# A nanobody against a Roseobacteraceae globin domain

The starting design was a nanobody (VHH) that lay across a mostly helical face of a globin domain-containing protein from Roseobacteraceae, touching it with all three CDRs and part of the framework. The structures and binding effects described here are model predictions, and experiments might show otherwise.

Target: MPSSHQIVAVRRSFLLASSRDDALVANFYGLLFSENPGLRAIFPQDMRGQHSKLKDMLQTALTSLHTPRALIAPLKALGARHQGYGARPEHYPVVASTLIATLREATGPLWTEETEDAWSAVLGFVAEHMIAGAKEAAAAA

Starting nanobody, numbered sequentially: EVQLVESGGGVVQPGGSLRLSCVASRIDFRYATMAWYRQTPGNQRDWLATIISRRYAFYADSVKGRFTVSRDNAKNTVYLQMNSLRPEDTALYYCRDFNNGYWGQGTLVTVSS

Structure prediction before any mutation:
């Protein structure tokens, strides 16, 4: 579970990054696919919907961090869908680190080690429950 | 250019423990995402663990609870502590600097009686 200090750091840095860079999500996917070209195949040809889904998911997650148990079921459902697309457990750290790198670039010198740790904790929580949802879906099939 | 040097491999009995090290140079190690993989003959490299911060790590199911990844940023080093080793853990072990896609040269771990 992320701490209250980590939740504050994540919310603050996301607002800063978003205010400075309207292309934040596009930059994320650009970096993800340039460093991991094999991942492109598990995403749709038209990425406009994926940009919107990621932005909405981040905003929803950040809004709900004060009640993180409310995110568990949606995150498990999201993980189950991504397994159907070919996502594997080793992909989740790739996505998390790419998002962190994107946010770090958008905030520049204001990015701190505390901010890095806070995003790692939040994205670790997200990935944990997505992976668990994917495993539950595989077991039920 | 980035250089990754693994060390600490060797021969160990089943049930034993071993700690691998990977020293990185010429990267900003504070923010480096570091991973461990292993490879047996005739197979692709298998992902084992990734550390995305000083304390946040992800593990493959096959090693969860037995292997622990950690890092020491002052020494530019990532570690893999391997406990309760089994003969099927015999492999060439690689570290990877995920942000730059670099691989080390590997260190051999042999688990045999």
């Amino acid at each position: 579970m992320p701490s209250s200090h980590q939740i504050v750091a994540v919310r603050r840095s996301f607002l800063l990054a978003s205010s400075r860079d309207d292309a934040l999500v596009a930059n994320f996917y650009g970096l993800l696919f340039s460093e991991n070209p094999g991942l492109r195949a598990i995403f749709p040809q038209d990425m406009r919907g994926q940009h919107s889904k990621l932005k909405d998911m981040l905003q929803t997650a950040l809004t709900s961090l004060h009640t993180p148990r409310a995110l568990i079921a949606p995150l498990k459902a999201l993980g189950a869908r991504h397994q159907g697309y070919g996502a594997r457990p080793e992909h989740y750290p790739v996505v998390a680190s790419t998002l962190i790198a994107t946010l770090r670039e958008a905030t520049g010198p204001l990015w701190t080690e505390e901010t890095e740790d806070a995003w790692s904790a939040v994205l670790g929580f997200v990935a944990e429950h997505m992976i668990a949802g994917a495993k539950e879906a595989a077991a039920a099939a | 250019e980035v250089q990754l040097v693994e060390s600490g491999g060797g021969v160990v009995q089943p049930g034993g423990s071993l700690r691998l090290s990977c020293v990185a140079s010429r990267i900003d190690f504070r923010y480096a995402t570091m991973a461990w993989y292993r490879q047996t003959p005739g197979n692709q490299r298998d992902w084992l663990a990734t550390i995305i911060s000083r304390r946040y790590a992800f593990y493959a199911d096959s090693v969860k609870g037995r292997f622990t990844v950690s890092r020491d940023n002052a020494k530019n080093t990532v570690y893999l502590q391997m406990n309760s080793l089994r003969p099927e853990d015999t492999a060439l072990y690689y570290c990877r600097d995920f942000n730059n896609g670099y691989w080390g040269q590997g260190t051999l771990v042999t688990v045999s009686s």

In CDR1, Y31 rested against target R104, W111 and E116, and T33 against target S97. In CDR2, T50, I52 and F58 gathered around target P93, Y56 covered target S120, A121 and G124, and R54 formed salt bridges with target E113 and D117. F98 in CDR3 met target V94. From the framework, W47 lay on target P89 and E90, and D61 paired with target K135.

## T33A

T33A was modeled and appeared to leave binding unaffected. Threonine had rested on target S97, which alanine only grazed, so that contact probably contributed little. The starting design remained the running best.

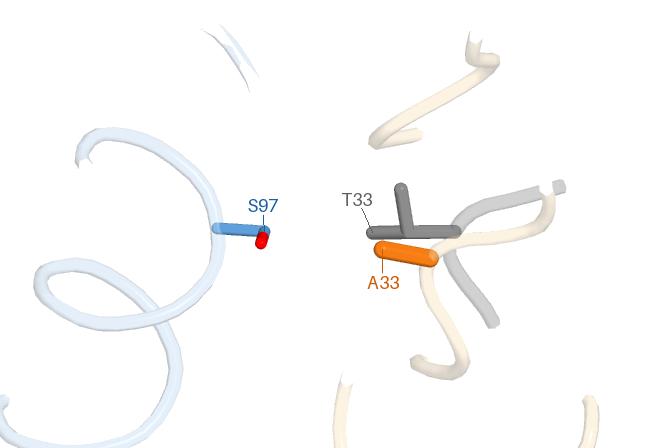
T33A beside target S97, with the old side chain in gray, the new one in orange and target residues in blue. Each close-up shows one of several predicted models, with close polar atoms joined by dashes; the description keeps to bonds found in a majority of the models.

## R55F+Y56M

After R55F+Y56M, the predicted interface was about as stable as before. In CDR2, F55 leaned on target D117, which arginine had hardly reached. M56 kept target S120 and G124 but lost A121, and binder R54 lost its salt bridge to target E113. Gains and losses may have canceled, and the pair was not kept.

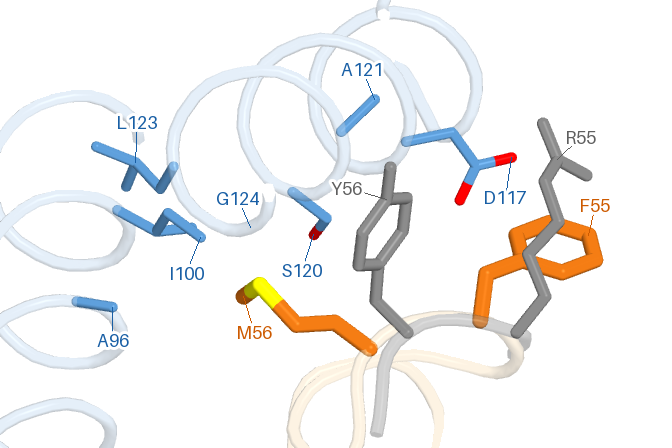
R55F+Y56M near target D117, S120, A121 and G124.

## Y31E+Y56W

Swapping in Y31E+Y56W gave a far weaker predicted binder, and both replacements were dropped. No reliable binding pose emerged. Glutamate may have been repelled by target E116, or tryptophan may have crowded the helix around target S120, but the two effects could not be separated.

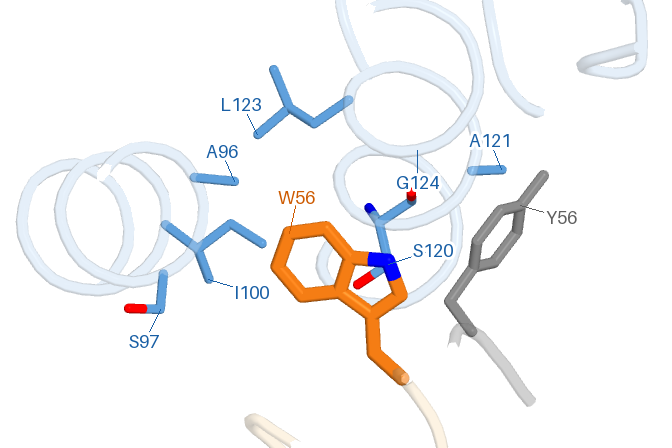
Y56W, one of the two replacements, near target S120, A121 and G124.

## Y56T+F98S

In the model, Y56T+F98S appeared to enhance binding, and this variant became the running best. Of the tyrosine's partners, T56 kept only target S120, while S98 gave up the phenylalanine's hold on target V94. These lost contacts did not explain the gain, and neither replacement could be credited alone.

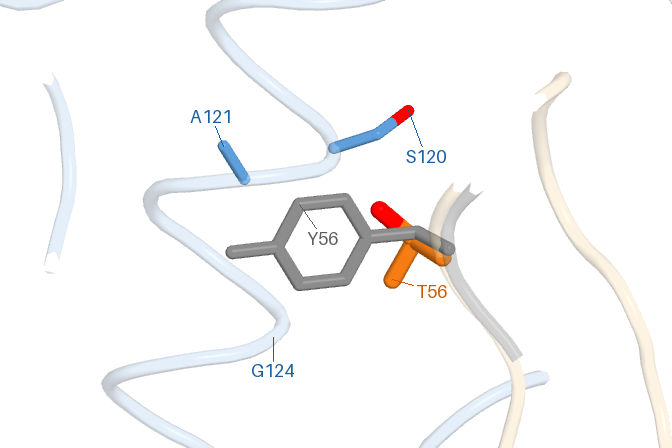
Y56T, one of the two replacements, beside target S120, A121 and G124.

## T33S+T50L

The interface after T33S+T50L was predicted to be less stable, so the pair was discarded. S33 only brushed target S97. L50 still met target P93, but binder I52 lost that proline and binder W47 moved onto it from target P89. The larger leucine may have disturbed its neighbors, though it was not tested alone.

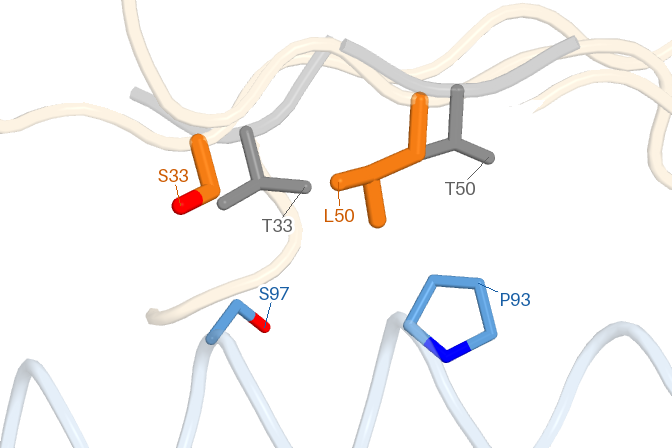
T33S+T50L beside target P93 and S97.

## Y31F

With Y31F, the nanobody was expected to bind much like the running best, which stayed unchanged. Phenylalanine kept the tyrosine's contacts with target R104 and E116 and also reached W111. The hydroxyl therefore seemed dispensable.

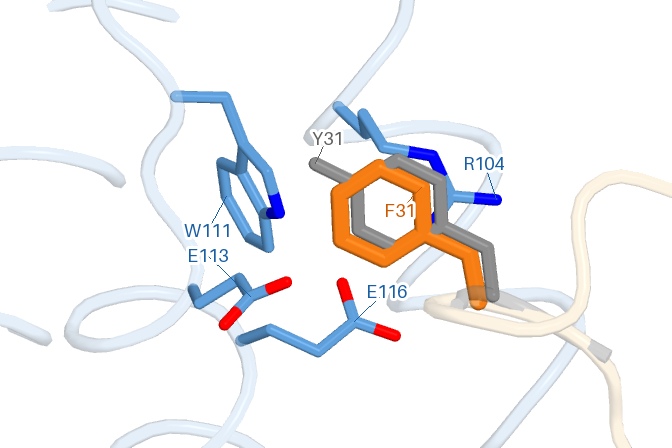
Y31F among target R104, W111, E113 and E116.

## T33S+I52A

When modeled, T33S+I52A appeared to impair binding severely and was not kept. Isoleucine had bridged target P93 and S120, whereas alanine scarcely reached E116 and S120. S33 made only glancing contacts, and the pose shifted. Lost nonpolar bulk between the target's helices was a plausible cause, although the pairing left this uncertain.

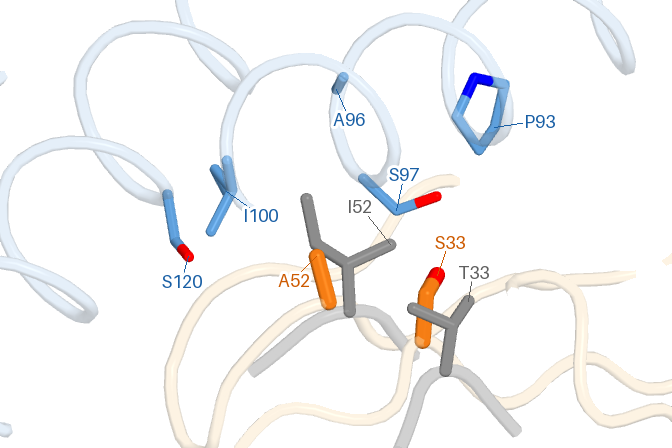
T33S+I52A near target P93, A96, S97, I100 and S120.

## Y31D

Y31D left the predicted interface less stable, and tyrosine stayed. Aspartate formed a salt bridge with target R104 but lost the ring's packing against R104 and E116. An exposed charge pair, with acidic target residues nearby, was probably a poor trade for a broad aromatic surface.

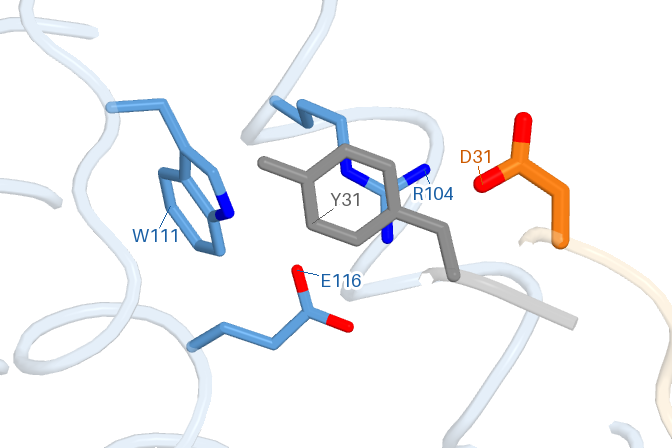
Y31D beside target R104, W111 and E116.

## S98L

Swapping in S98L gave a stronger predicted binder, which became the running best. Serine had made no lasting target contact, while leucine just reached target V94. A nonpolar side chain may suit that valine, but so light a touch hardly accounted for the gain.

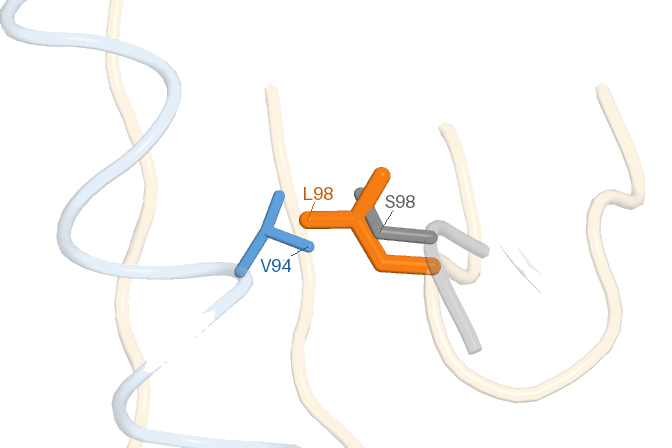
S98L next to target V94.

## Y31F on the L98 design

Modeled on the new running best, Y31F appeared to leave binding unaffected and was not adopted. Phenylalanine retained the tyrosine's contacts with target R104, W111, E113 and E116 and added T112. Again the ring seemed to matter more than its hydroxyl.

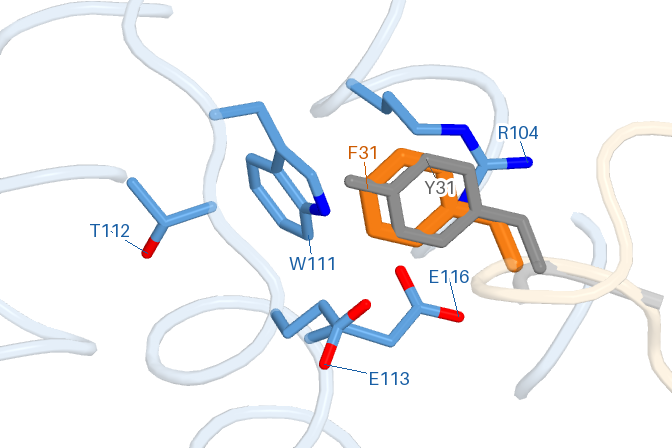
Y31F among target R104, W111, T112, E113 and E116.

## I52H

The interface after I52H was predicted to be far less stable, and isoleucine stayed. It had sat against target S120, but with histidine the model found no dependable pose. A flat, polar ring may fit badly in a space lined by target P93, A96 and I100.

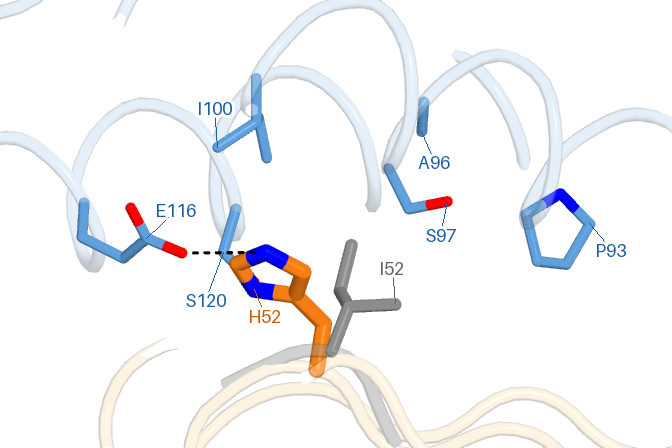
I52H near target P93, A96, I100 and S120.

## S53G

With S53G, the nanobody was expected to bind more strongly, and this variant became the running best. Glycine, like serine, only skimmed target D117 and S120, and it also brushed E116. The gains lay elsewhere: binder Y31 added packing on target T112 and a hydrogen bond to the backbone of E113, and binder I52 reached target S97. Removing the side chain may have let CDR2 settle more closely.

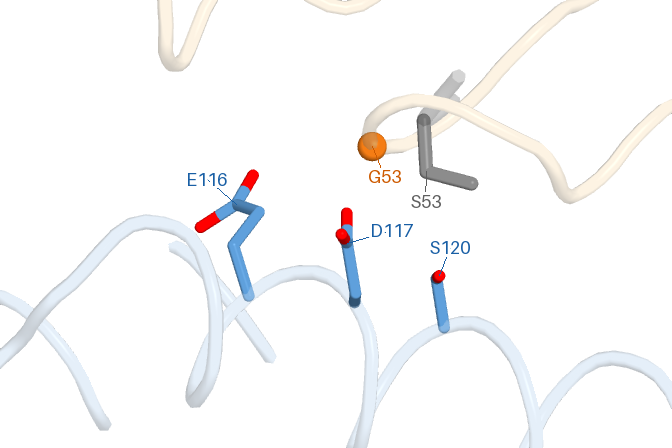
S53G beside target E116, D117 and S120.

## I52L

I52L appeared to make no difference to modeled binding and was not carried forward. Leucine kept target A96, S97 and S120 and traded P93 for I100. Hydrogen bonds rearranged, with binder G53 gaining one to target S120 and binder T56 losing those to target S120 and A121. An aliphatic side chain of the same size seemed to fill the space equally well.

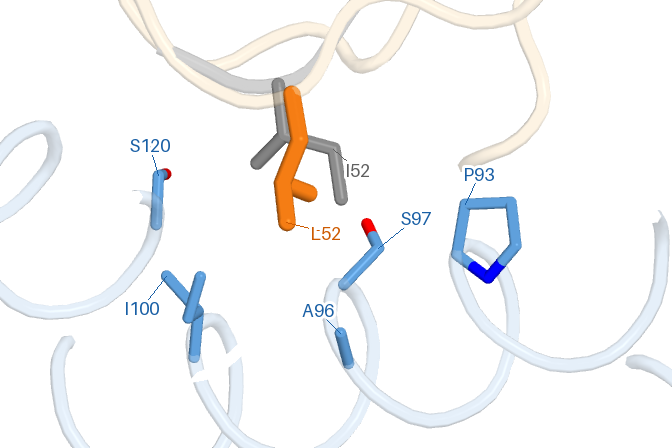
I52L among target P93, A96, S97, I100 and S120.

## Y31T+R55S

After Y31T+R55S, the predicted interface was less stable, and both replacements were dropped. T31 touched only target R104, giving up the tyrosine's reach to W111, T112, E113 and E116. S55 lost the arginine's salt bridge to target D117. Either loss could have contributed.

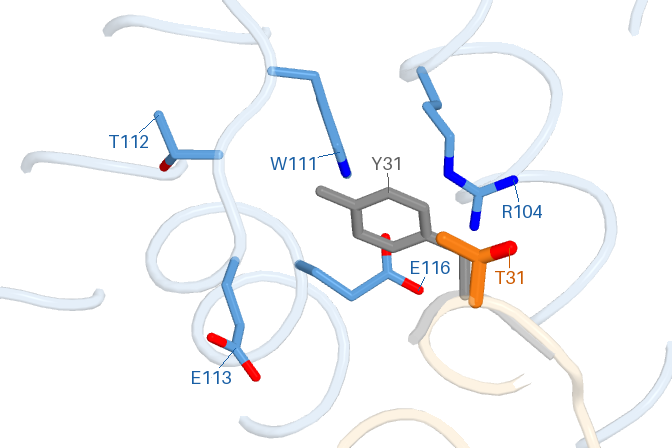
Y31T, one of the two replacements, near target R104, W111, T112, E113 and E116.

## Y31Q+G53N

Swapping in Y31Q+G53N gave a far weaker predicted binder, which was set aside. Of the tyrosine's partners, Q31 retained only target R104. N53 made hydrogen bonds to target D117 and S120 that glycine had lacked, but binder I52 lost target S97 and its backbone bond to S120. The new polar contacts apparently did not repay these losses.

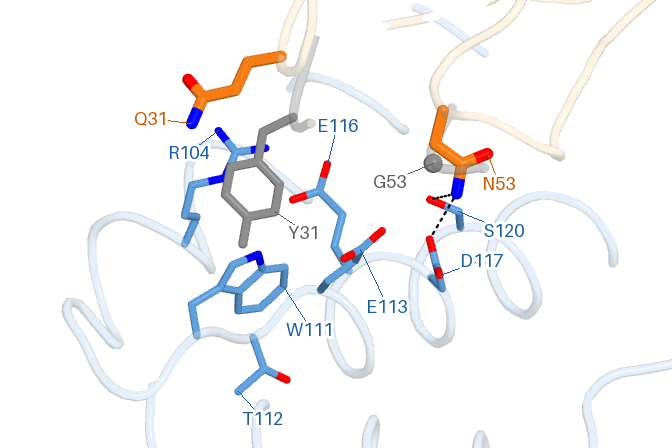
Y31Q+G53N near target R104, W111, E116, D117 and S120.

## G53N

Modeled alone, G53N appeared to impair binding, so glycine stayed. Asparagine hydrogen-bonded to target D117 and pressed on S120, while binder Y31 lost target T112 and E113. This roughly reversed what glycine had gained, suggesting that a side chain here hindered the fit. The drop was smaller than for the preceding pair, which implied that Y31Q had added a cost of its own.

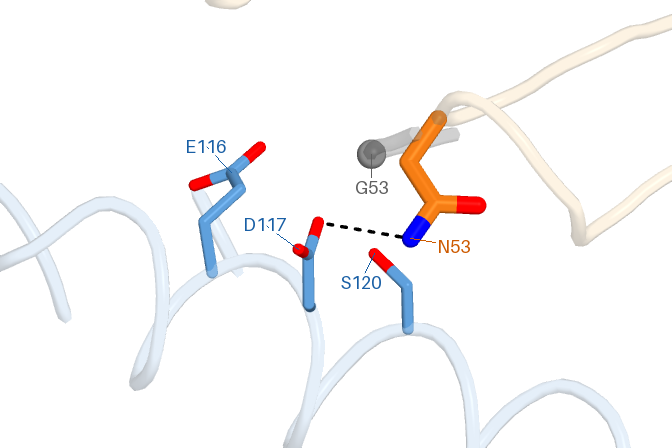
G53N beside target E116, D117 and S120.

## Y31S

Y31S made the predicted interface less stable and was not kept. Serine only grazed target R104 and E116, losing the ring's broad contact and the hydrogen bond to the backbone of target E113. Binder I52 also lost contacts. Serine was probably too small to cover this patch.

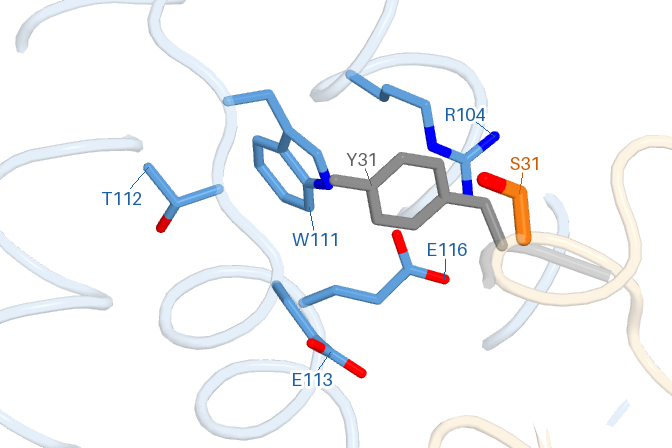
Y31S near target R104, W111, T112, E113 and E116.

## I52T

With I52T, the nanobody was expected to bind far more weakly, and isoleucine was retained. The pose changed: threonine met target P93 and V94 and hydrogen-bonded to S97, leaving A96 and S120. Although branched like isoleucine, it was probably too small and polar to hold CDR2 in place.

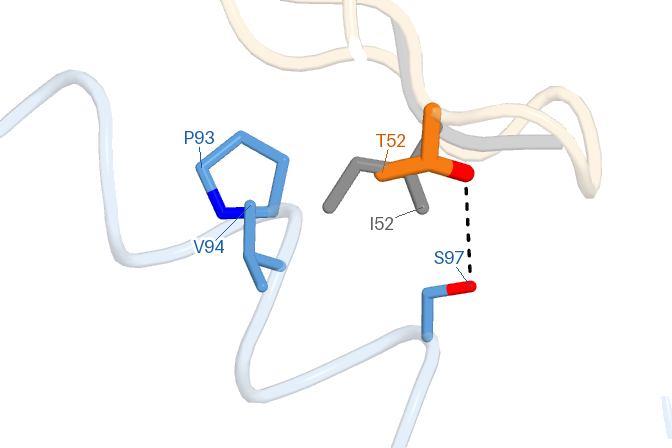
I52T near target P93, V94 and S97, with the old binder laid onto the new pose.

## The final design

The best design carried S53G+Y56T+F98L, with position 98 reached by way of serine. It was predicted to bind far better than the starting design, with a confidently modeled interface.

Final nanobody: EVQLVESGGGVVQPGGSLRLSCVASRIDFRYATMAWYRQTPGNQRDWLATIIGRRTAFYADSVKGRFTVSRDNAKNTVYLQMNSLRPEDTALYYCRDLNNGYWGQGTLVTVSS

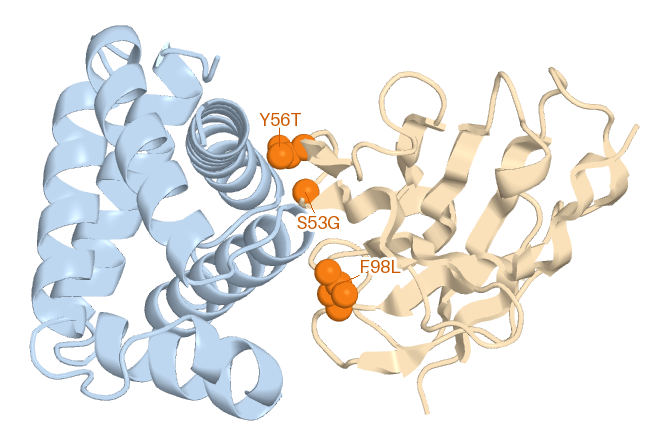
The whole final complex, with the target in pale blue, the binder in pale orange and the side chains that differ from the start as orange spheres.

## What this target wants from a binder

The predictions favored two anchors. Binder position 31 needed an aromatic ring, tyrosine or phenylalanine, spread over target R104, W111 to E113, and E116. Binder position 52 needed isoleucine or leucine between target A96, S97 and S120.

Around these, the predictions favored glycine at 53 and, for less clear reasons, leucine over serine at 98. T56 hydrogen-bonded to target S120 and A121, though its benefit was never isolated. Binder R54 and R55 complemented target E114 and D117, while W47, T50 and F58 covered the surface around target P89 and P93, and D61 paired with target K135. The separate importance of these supporting contacts was not established. Position 33 tolerated alanine.

The predictions argued against small or polar nonaromatic residues at 31, smaller or polar ones at 52, and asparagine at 53. A new salt bridge or hydrogen bond at these positions did not make up for lost packing.